A patch of leucine, isoleucine, valine and tryptophan bordered by arginines poses a mixed chemical problem: a binder has to cover greasy side chains while leaving charged neighbours access to water or to an opposite charge. Such a patch, spread over helices and loops of a DUF1990 domain-containing protein from Agromyces, was the site in this study.

The target sequence was: MRSEDDTPPSLLDGVRPTAGFDTSEVVRVIGEGDELWHRAAVDLLRWRVKTRSGFRVPGGAVATPGARLIVRAGILAWSVPEPVEVVAVVDEPSRVGFAYATRAGHPLDGEEAFVLDRTADGVIALTIRSRSRAAAYGPWRRAYPLLRIAQRVTRWRYLHALR

The starting design, a minibinder of 74 residues, was: MSRRPLLSEADLAELEAGFDDAEEEQGDAGVEEFYRFVTSLIAVVGRLLGYSEAEIRRDQRRFRRVLERWKRRR

In silico complex, binder last:
């Protein structure tokens, strides 16, 4: 549901093209039924979309509002620290998800969200939304052209992480 | 005919400026960290786009030459 004004709401609700940012919304039906729903919802809130897609997240982490952590992108020889903060969480009978924003030191400036929805018929879909640009400072911004490509393919991996 | 390189000359110039940024932030350790990061990222992106291992190593060598040029100039 859209908010009352033009300010973009949390990525949990949607994303629209935004000047100066790369935006993305990708969706995949991952299956159906209560067993998958409960397993996927727990997995999502425990950051498993990321950990099954080549990122490291501190053990035992759960997405809770305001949580700050360092996610590490597992690139072959070493990992890149990605400081983040969880900015929104939803945990309802038919909708589970969270959004996080980058913090200083991250290679990117922006937000990303993972959302599971299920229909009355029990069909389950995973939505990945993002809004990002190169960081304002630091060396990592210089690699943004490569990072953009990596993000596009990584989103495909995210979509398959909870099946 | 070989496939176009993953990195354009403009990309390499931008990456060279990254060594300046890295040195300013963390000195030689920062330069080494940035070098390893980009070298690994070339491999990840190259594989995702279907480049061969030989093509990936070629672009990694192009990036290494950028580091060596940067070292000579500082």
């Amino acid at each position: 549901m859209r908010s009352e004004d033009d300010t973009p709401p949390s990525l949990l609700d949607g994303v629209r093209p935004t000047a100066g940012f790369d935006t993305s919304e990708v969706v995949r039906v991952i299956g159906e039924g209560d067993e998958l729903w409960h397993r996927a919802a727990v997995d999502l809130l425990r950051w498993r979309v990321k950990t099954r897609s080549g990122f490291r997240v501190p053990g035992g982490a759960v997405a809770t509002p305001g949580a700050r952590l360092i996610v590490r992108a597992g690139i072959l020889a070493w990992s890149v620290p990605e400081p983040v903060e969880v900015v929104a969480v939803v945990d309802e009978p038919s909708r589970v998800g969270f959004a996080y924003a980058t913090r200083a030191g991250h290679p990117l400036d922006g937000e990303e969200a993972f959302v599971l929805d299920r229909t009355a018929d029990g069909v389950i879909a995973l939505t990945i939304r993002s809004r990002s640009r190169a960081a304002a400072y630091g060396p990592w911004r210089r690699a943004y052209p490569l990072l953009r490509i990596a993000q596009r393919v990584t989103r495909w991996r995210y979509l398959h992480a909870l099946r | 005919m070989s496939r176009r390189p993953l990195l354009s000359e403009a990309d390499l110039a931008e990456l060279e400026a990254g060594f300046d940024d890295a040195e300013e932030e963390q000195g030689d350790a920062g330069v080494e960290e940035f070098y390893r990061f980009v070298t690994s990222l070339i491999a990840v992106v190259g594989r995702l786009l279907g480049y061969s291992e030989a093509e990936i190593r070629r672009d990694q060598r192009r990036f290494r030459r950028v580091l060596e040029r940067w070292k000579r100039r500082r």

All structures and outcomes here were predicted by computer, and none was tested in the laboratory.

At the start, the binder's first helix set Glu14 and Asp21 against the target's charged edge, formed by Arg141 and Arg142. Its second helix laid mostly nonpolar side chains along a stretch from target Trp78 and Trp140 to Val153. Each round tested one replacement against the parent sequence, meaning the best design up to that point.

Round 1 introduced A22D, and the complex was predicted to be less stable. In the first helix, Ala22 had rested against target Pro139. Aspartate instead formed a salt bridge with target Arg142, the binder shifted, and binder Glu14 lost its own bridge to that arginine. Although binder Asp11 also paired with target Arg148, the new pairings apparently did not repay the disturbance. Alanine stayed.

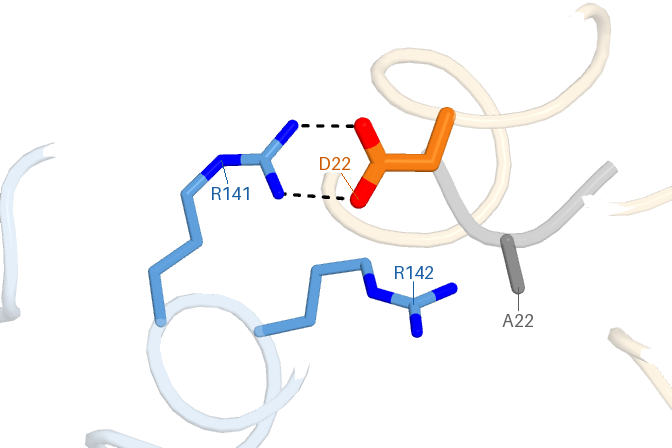
A22D is shown near target Arg141 and Arg142, with the old binder laid onto the new pose, the old side chain gray, the new one orange and target residues blue. Dashes in these pictures mark polar contacts in a single prediction; a bond that most other predictions lack is treated as absent in the text.

In round 2, variant F37M gave roughly equal predicted affinity. From the second helix, methionine touched target Trp78, Val80 and Trp140, just as phenylalanine had. A flexible nonpolar chain seemed able to stand in for the ring, but it offered no advantage and was not kept.

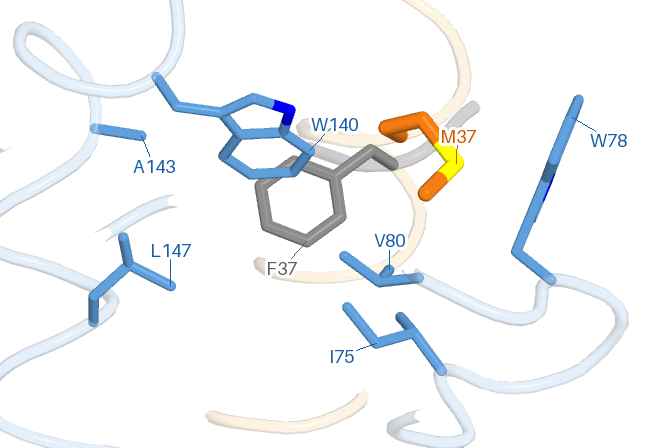
F37M is shown among target Ile75, Trp78, Val80, Trp140, Ala143 and Leu147.

Summed up in a word, the prediction for L48F in round 3 was better. Leu48, farther along the second helix, had contacted only target Val153. Phenylalanine also reached Ile149 and Arg152, whose long side chain offers a surface to lie against as well as a charge. That wider reach did not by itself establish the cause of the gain. L48F entered the parent sequence.

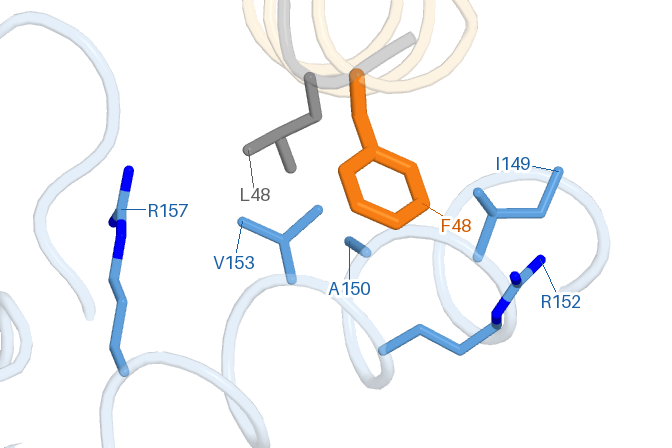
L48F is shown beside target Ile149, Ala150, Arg152, Val153 and Arg157.

When the binder acquired E23M in round 4, the modelled complex was about as stable as before. Neither glutamate nor methionine made a lasting contact with the target from this first-helix position, which probably explained why removing the charge mattered so little. Glu23 remained.

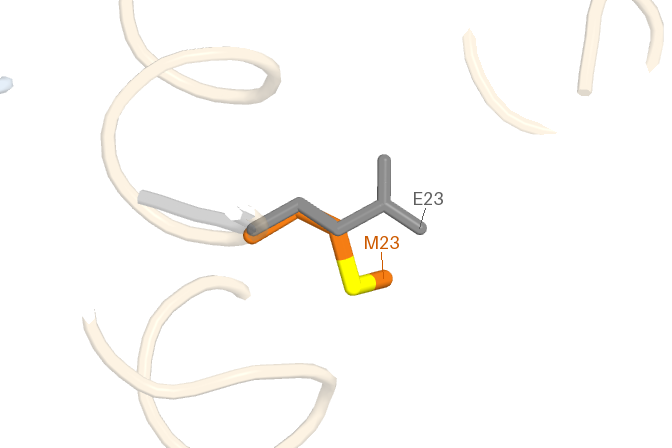
E23M is shown with no target residue near enough to be drawn.

Variant D11Q, in round 5, brought a gain in predicted affinity. Both side chains only grazed target Pro145 from the first helix, so the contacts did not explain the result. Glutamine is longer, uncharged and generally more comfortable in a helix than aspartate, and the benefit may have come from charge or helix stability. D11Q was carried forward with L48F.

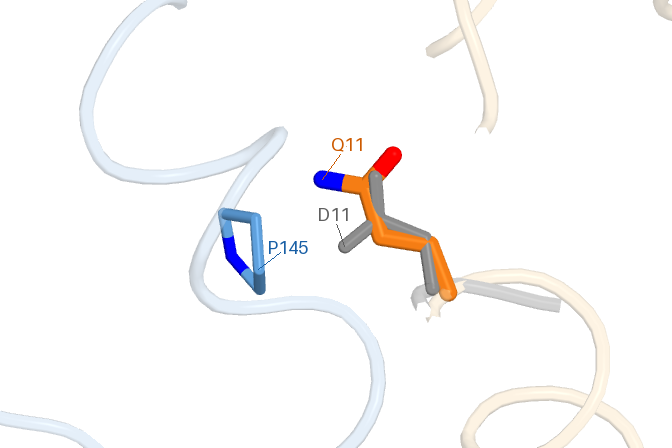
D11Q is shown next to target Pro145.

For F37N in round 6, the computed verdict was better. In the parent sequence, Phe37 lay against target Val80, Trp140 and Leu147. Asparagine gave up Leu147, kept the others and made a hydrogen bond to target Ser79. Nearby, binder Val38 met target Trp140 and binder Ser40 met Ile75, while binder Leu6 and Glu33 lost contacts. The small amide plausibly suited the target loop because it supplied a polar partner that neither phenylalanine nor methionine had offered. F37N joined the parent sequence.

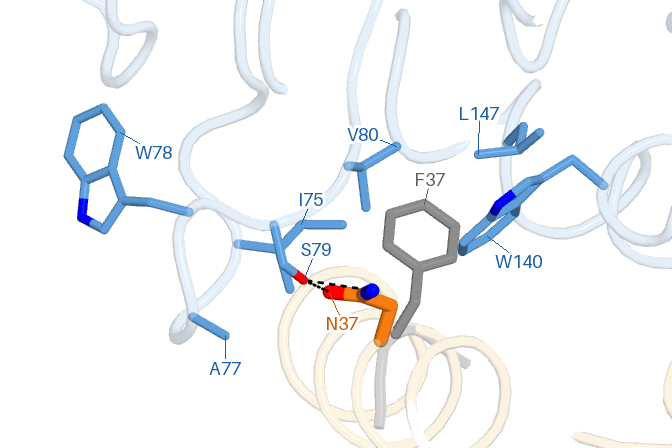
F37N is shown with target residues including Ile75, Trp78, Ser79, Val80 and Trp140.

With E33D in round 7, the complex was expected to be about as stable as before. Glu33, in the second helix, had only brushed target Ser79, and the shorter aspartate had no consistent partner. Binder Asn37 gained a hydrogen bond to the Ser79 backbone and binder Leu41 reached target Trp78, while Ser40 left target Ile75. These adjustments seemed to balance out, and Glu33 was retained.

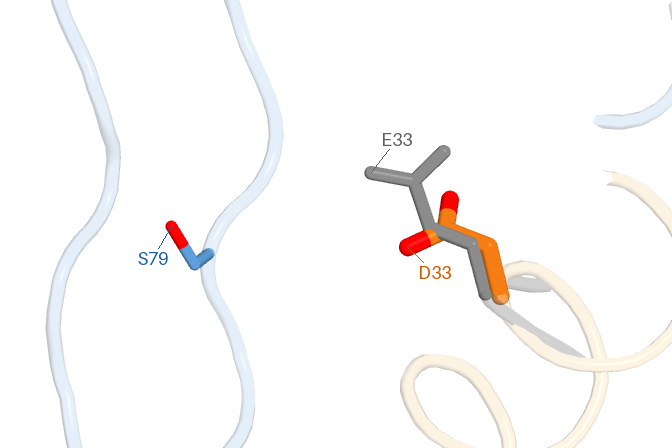
E33D is shown near target Ser79.

In round 8, variant L41W produced a large loss of predicted affinity. Leu41 had sat in the middle of the second helix's contact face, against target Leu146 and Leu147. Tryptophan kept Leu147 and reached Leu76, Trp140 and Ala143, but left Leu146. Its bulky, rigid rings probably fitted poorly where leucine had nested between the proteins, a reminder that touching more residues need not mean fitting better. Leucine was kept.

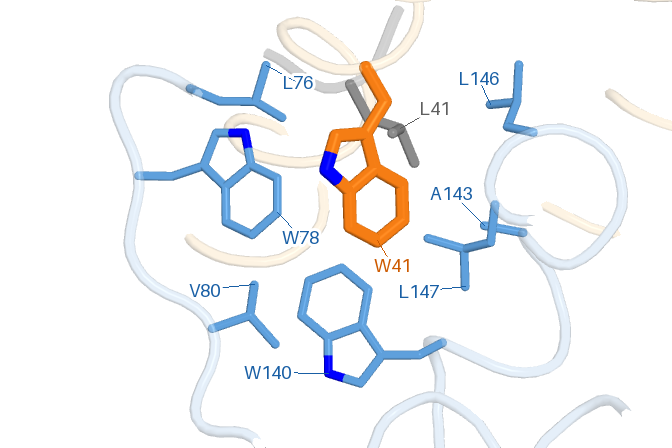
L41W is shown among target residues including Leu76, Trp140, Ala143, Leu146 and Leu147.

In a word, F48D in round 9 was predicted to be neutral. Aspartate kept target Val153, lost Ile149 and turned the contact with Arg152 into a salt bridge. Binder Glu33 and Asn37 also gained hydrogen bonds to the target loop, while some nonpolar contacts lapsed. Charge pairing may have made up for the lost packing, but Phe48 stayed in the parent sequence.

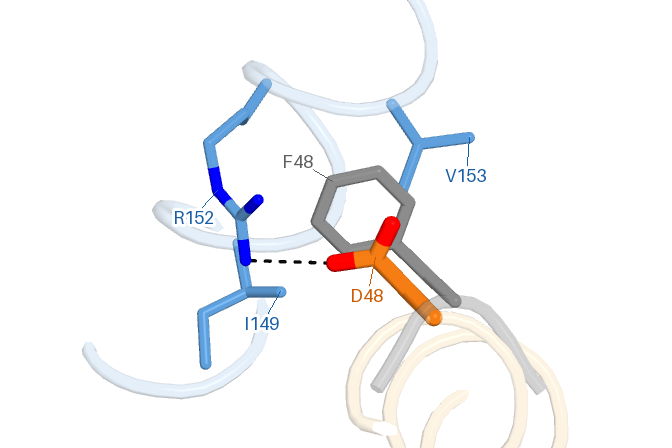
F48D is shown beside target Ile149, Arg152 and Val153.

Giving the binder Q11F in round 10 left the computed stability of the complex about the same. Where glutamine had skimmed target Pro145, phenylalanine lay against Ala143, Pro145 and Leu146, and binder Leu6 took over from Leu7 on Leu146. Since such different side chains fared alike, the earlier gain here may have come mainly from removing aspartate. Gln11 remained.

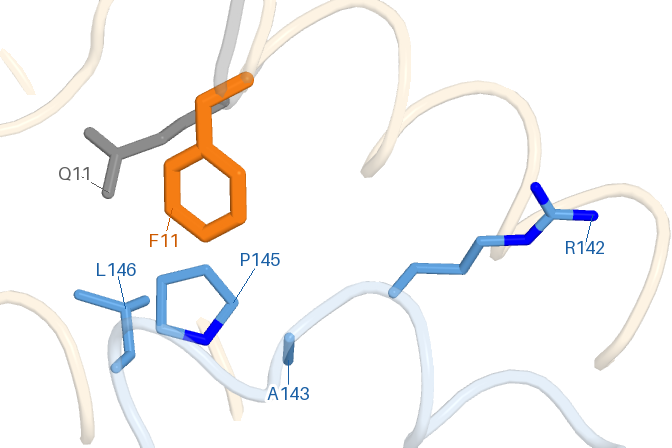
Q11F is shown with target Arg142, Ala143, Pro145 and Leu146.

Variant G18M, in round 11, showed a steep fall in predicted affinity. Gly18, in the first helix, had lain just within reach of target Pro139 and Arg142. With methionine, the binder could not be placed reliably, so no new contacts could be read. Glycine's lack of a side chain probably let the helix approach closely, leaving no room for a long one. Glycine stayed.

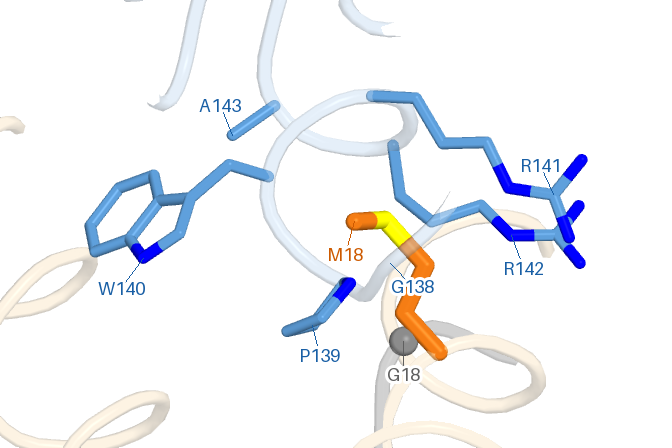
G18M is shown with the variant laid onto the earlier design's pose, beside target residues Gly138 through Ala143.

The one-word forecast for V45M in round 12 was worse. Val45, in the second helix, had fitted against target Leu146, Ile149 and Ala150. Methionine lost Ala150, and its neighbours suffered too: binder Leu41 left target Leu147, and Phe48 left Ile149. The longer chain may have propped apart helices that compact valine allowed to meet. The replacement was dropped.

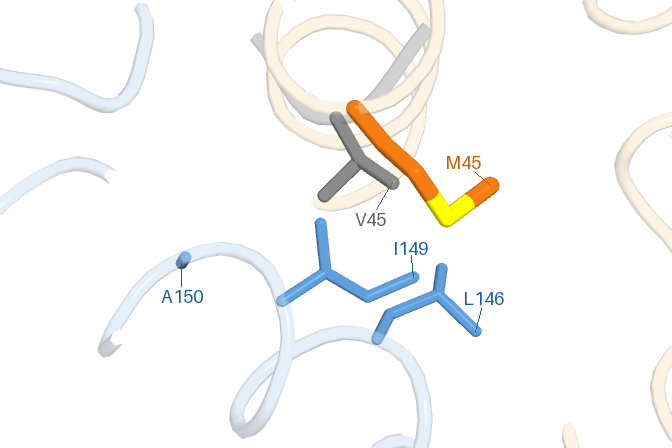
V45M is shown against target Leu146, Ile149 and Ala150.

Once the binder carried F34M in round 13, the modelled complex was far less stable. From the second helix, Phe34 had covered target Pro139 and Trp140. Methionine touched Arg142 instead, while binder Asp21 lost target Gly138 and Leu49 lost Ile149. Aromatic faces pack well against proline and tryptophan rings, and that arrangement likely helped to seat the whole binder. Phe34 was retained.

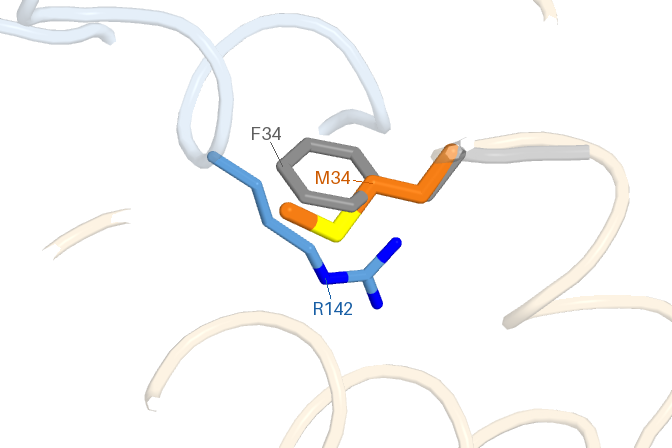
F34M is shown near target Arg142, with the old binder laid onto the new pose.

In round 14, variant V38I came out near parity in predicted affinity. Both branched side chains contacted target Trp140 from the second helix, so the extra carbon found no new partner. Binder Gln11 gained a hydrogen bond to the backbone of target Arg142, perhaps offsetting packing lost at binder Ser40 and Val45. Val38 stayed.

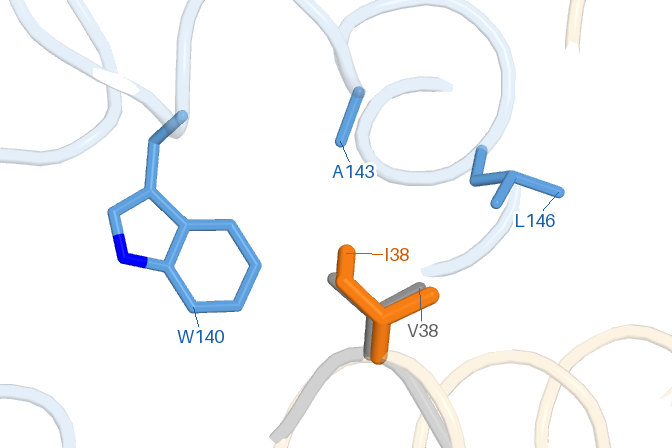
V38I is shown with target Trp140, Ala143 and Leu146.

The word for F48V in round 15, as modelled, was neutral. Valine held target Ile149 but fell short of Arg152 and Val153. Binder Val44 replaced Val45 against target Ala150, and Gln11 bonded to the backbone of target Arg142. The interface appeared able to adjust around a smaller side chain here, and the parent sequence was unchanged.

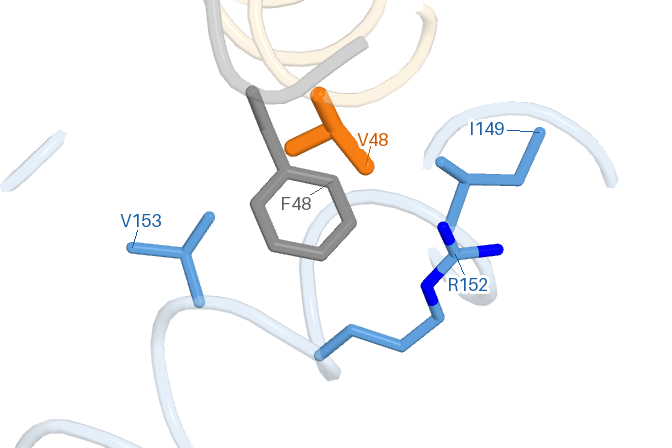
F48V is shown beside target Ile149, Arg152 and Val153.

With F34W in round 16, the complex was predicted to be about as stable as before. Tryptophan preserved the contacts with target Pro139 and Trp140, although binder Val38, Ser40 and Val45 each lost some packing. Set beside the methionine result, this suggested that an aromatic face mattered more than its exact size. Phe34 remained.

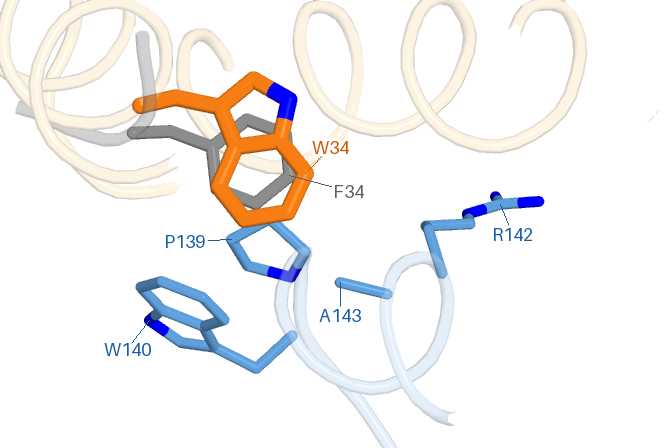
F34W is shown with target Pro139, Trp140, Arg142 and Ala143.

Variant F48H, in round 17, left predicted affinity roughly level. Histidine touched only target Val153, giving up Ile149 and Arg152, and was not adopted. Aspartate, valine and histidine had now all matched phenylalanine, so neither size nor breadth of contact explained its earlier advantage over leucine, which had been found in a different parent sequence.

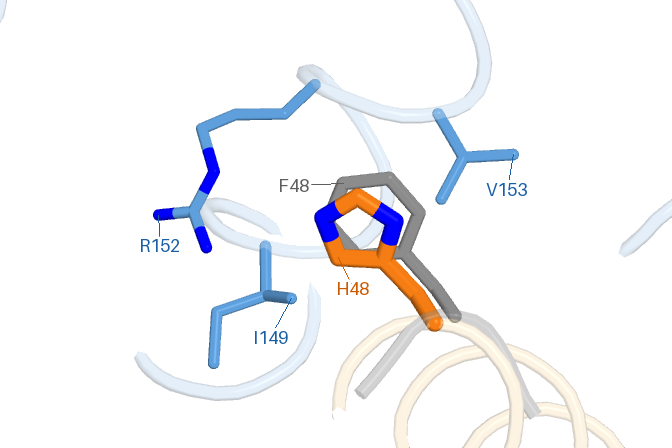
F48H is shown next to target Ile149, Arg152 and Val153.

Put in a word, the prediction for E14W in round 18 was worse. Glu14, in the first helix, had formed a salt bridge with target Arg142. Tryptophan lay against the same arginine but could not balance its charge, and binder Val38 and Ser40 lost target Trp140 and Ile75, respectively. Charge pairing seemed worth more here than added surface, and Glu14 was kept.

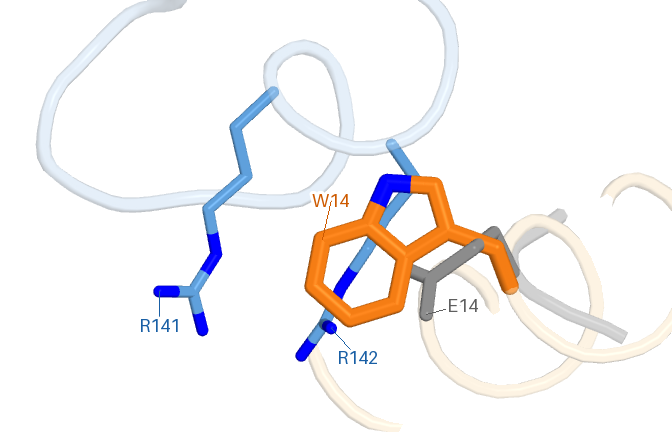
E14W is shown near target Arg141 and Arg142.

The best design was therefore D11Q+F37N+L48F, which was predicted to be far better than the starting design and had a confidently modelled interface.

Its sequence was: MSRRPLLSEAQLAELEAGFDDAEEEQGDAGVEEFYRNVTSLIAVVGRFLGYSEAEIRRDQRRFRRVLERWKRRR

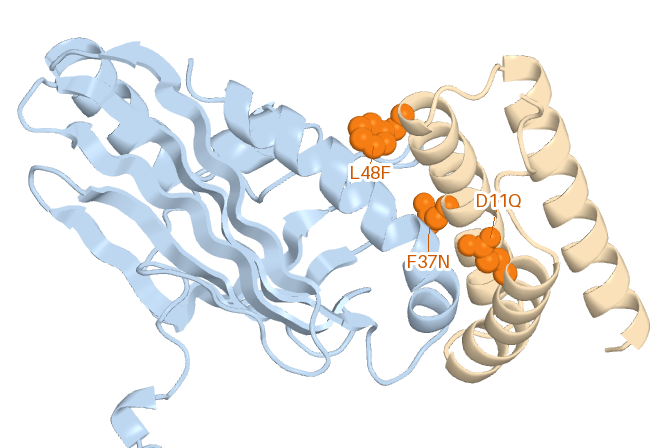
The whole final complex is shown with the target pale blue, the binder pale orange and the side chains of D11Q+F37N+L48F as orange spheres.

Along the binder's first helix, the predictions favored acids facing the target's arginines and small residues facing its Pro139. Glu14 paired with target Arg142, and Asp21, which was never varied, paired with Arg141 and Arg142. Gly18 and Ala22 were best left as they were, while position 11 did better with an uncharged side chain than with aspartate.

Along the second helix, they favored an aromatic ring at 34 over target Pro139 and Trp140, and a small hydrogen-bonding amide at 37 beside target Ser79. Moderately sized aliphatic residues, leucine at 41 and valine at 45, suited the nonpolar stretch from target Leu146 to Ala150. Position 48 preferred phenylalanine to leucine but later tolerated quite varied chemistry. The changes to avoid, as predicted, were above all added bulk at binder positions 18 or 41 and loss of the ring at 34, followed by a longer chain at 45, an acid at 22 and loss of the acid at 14.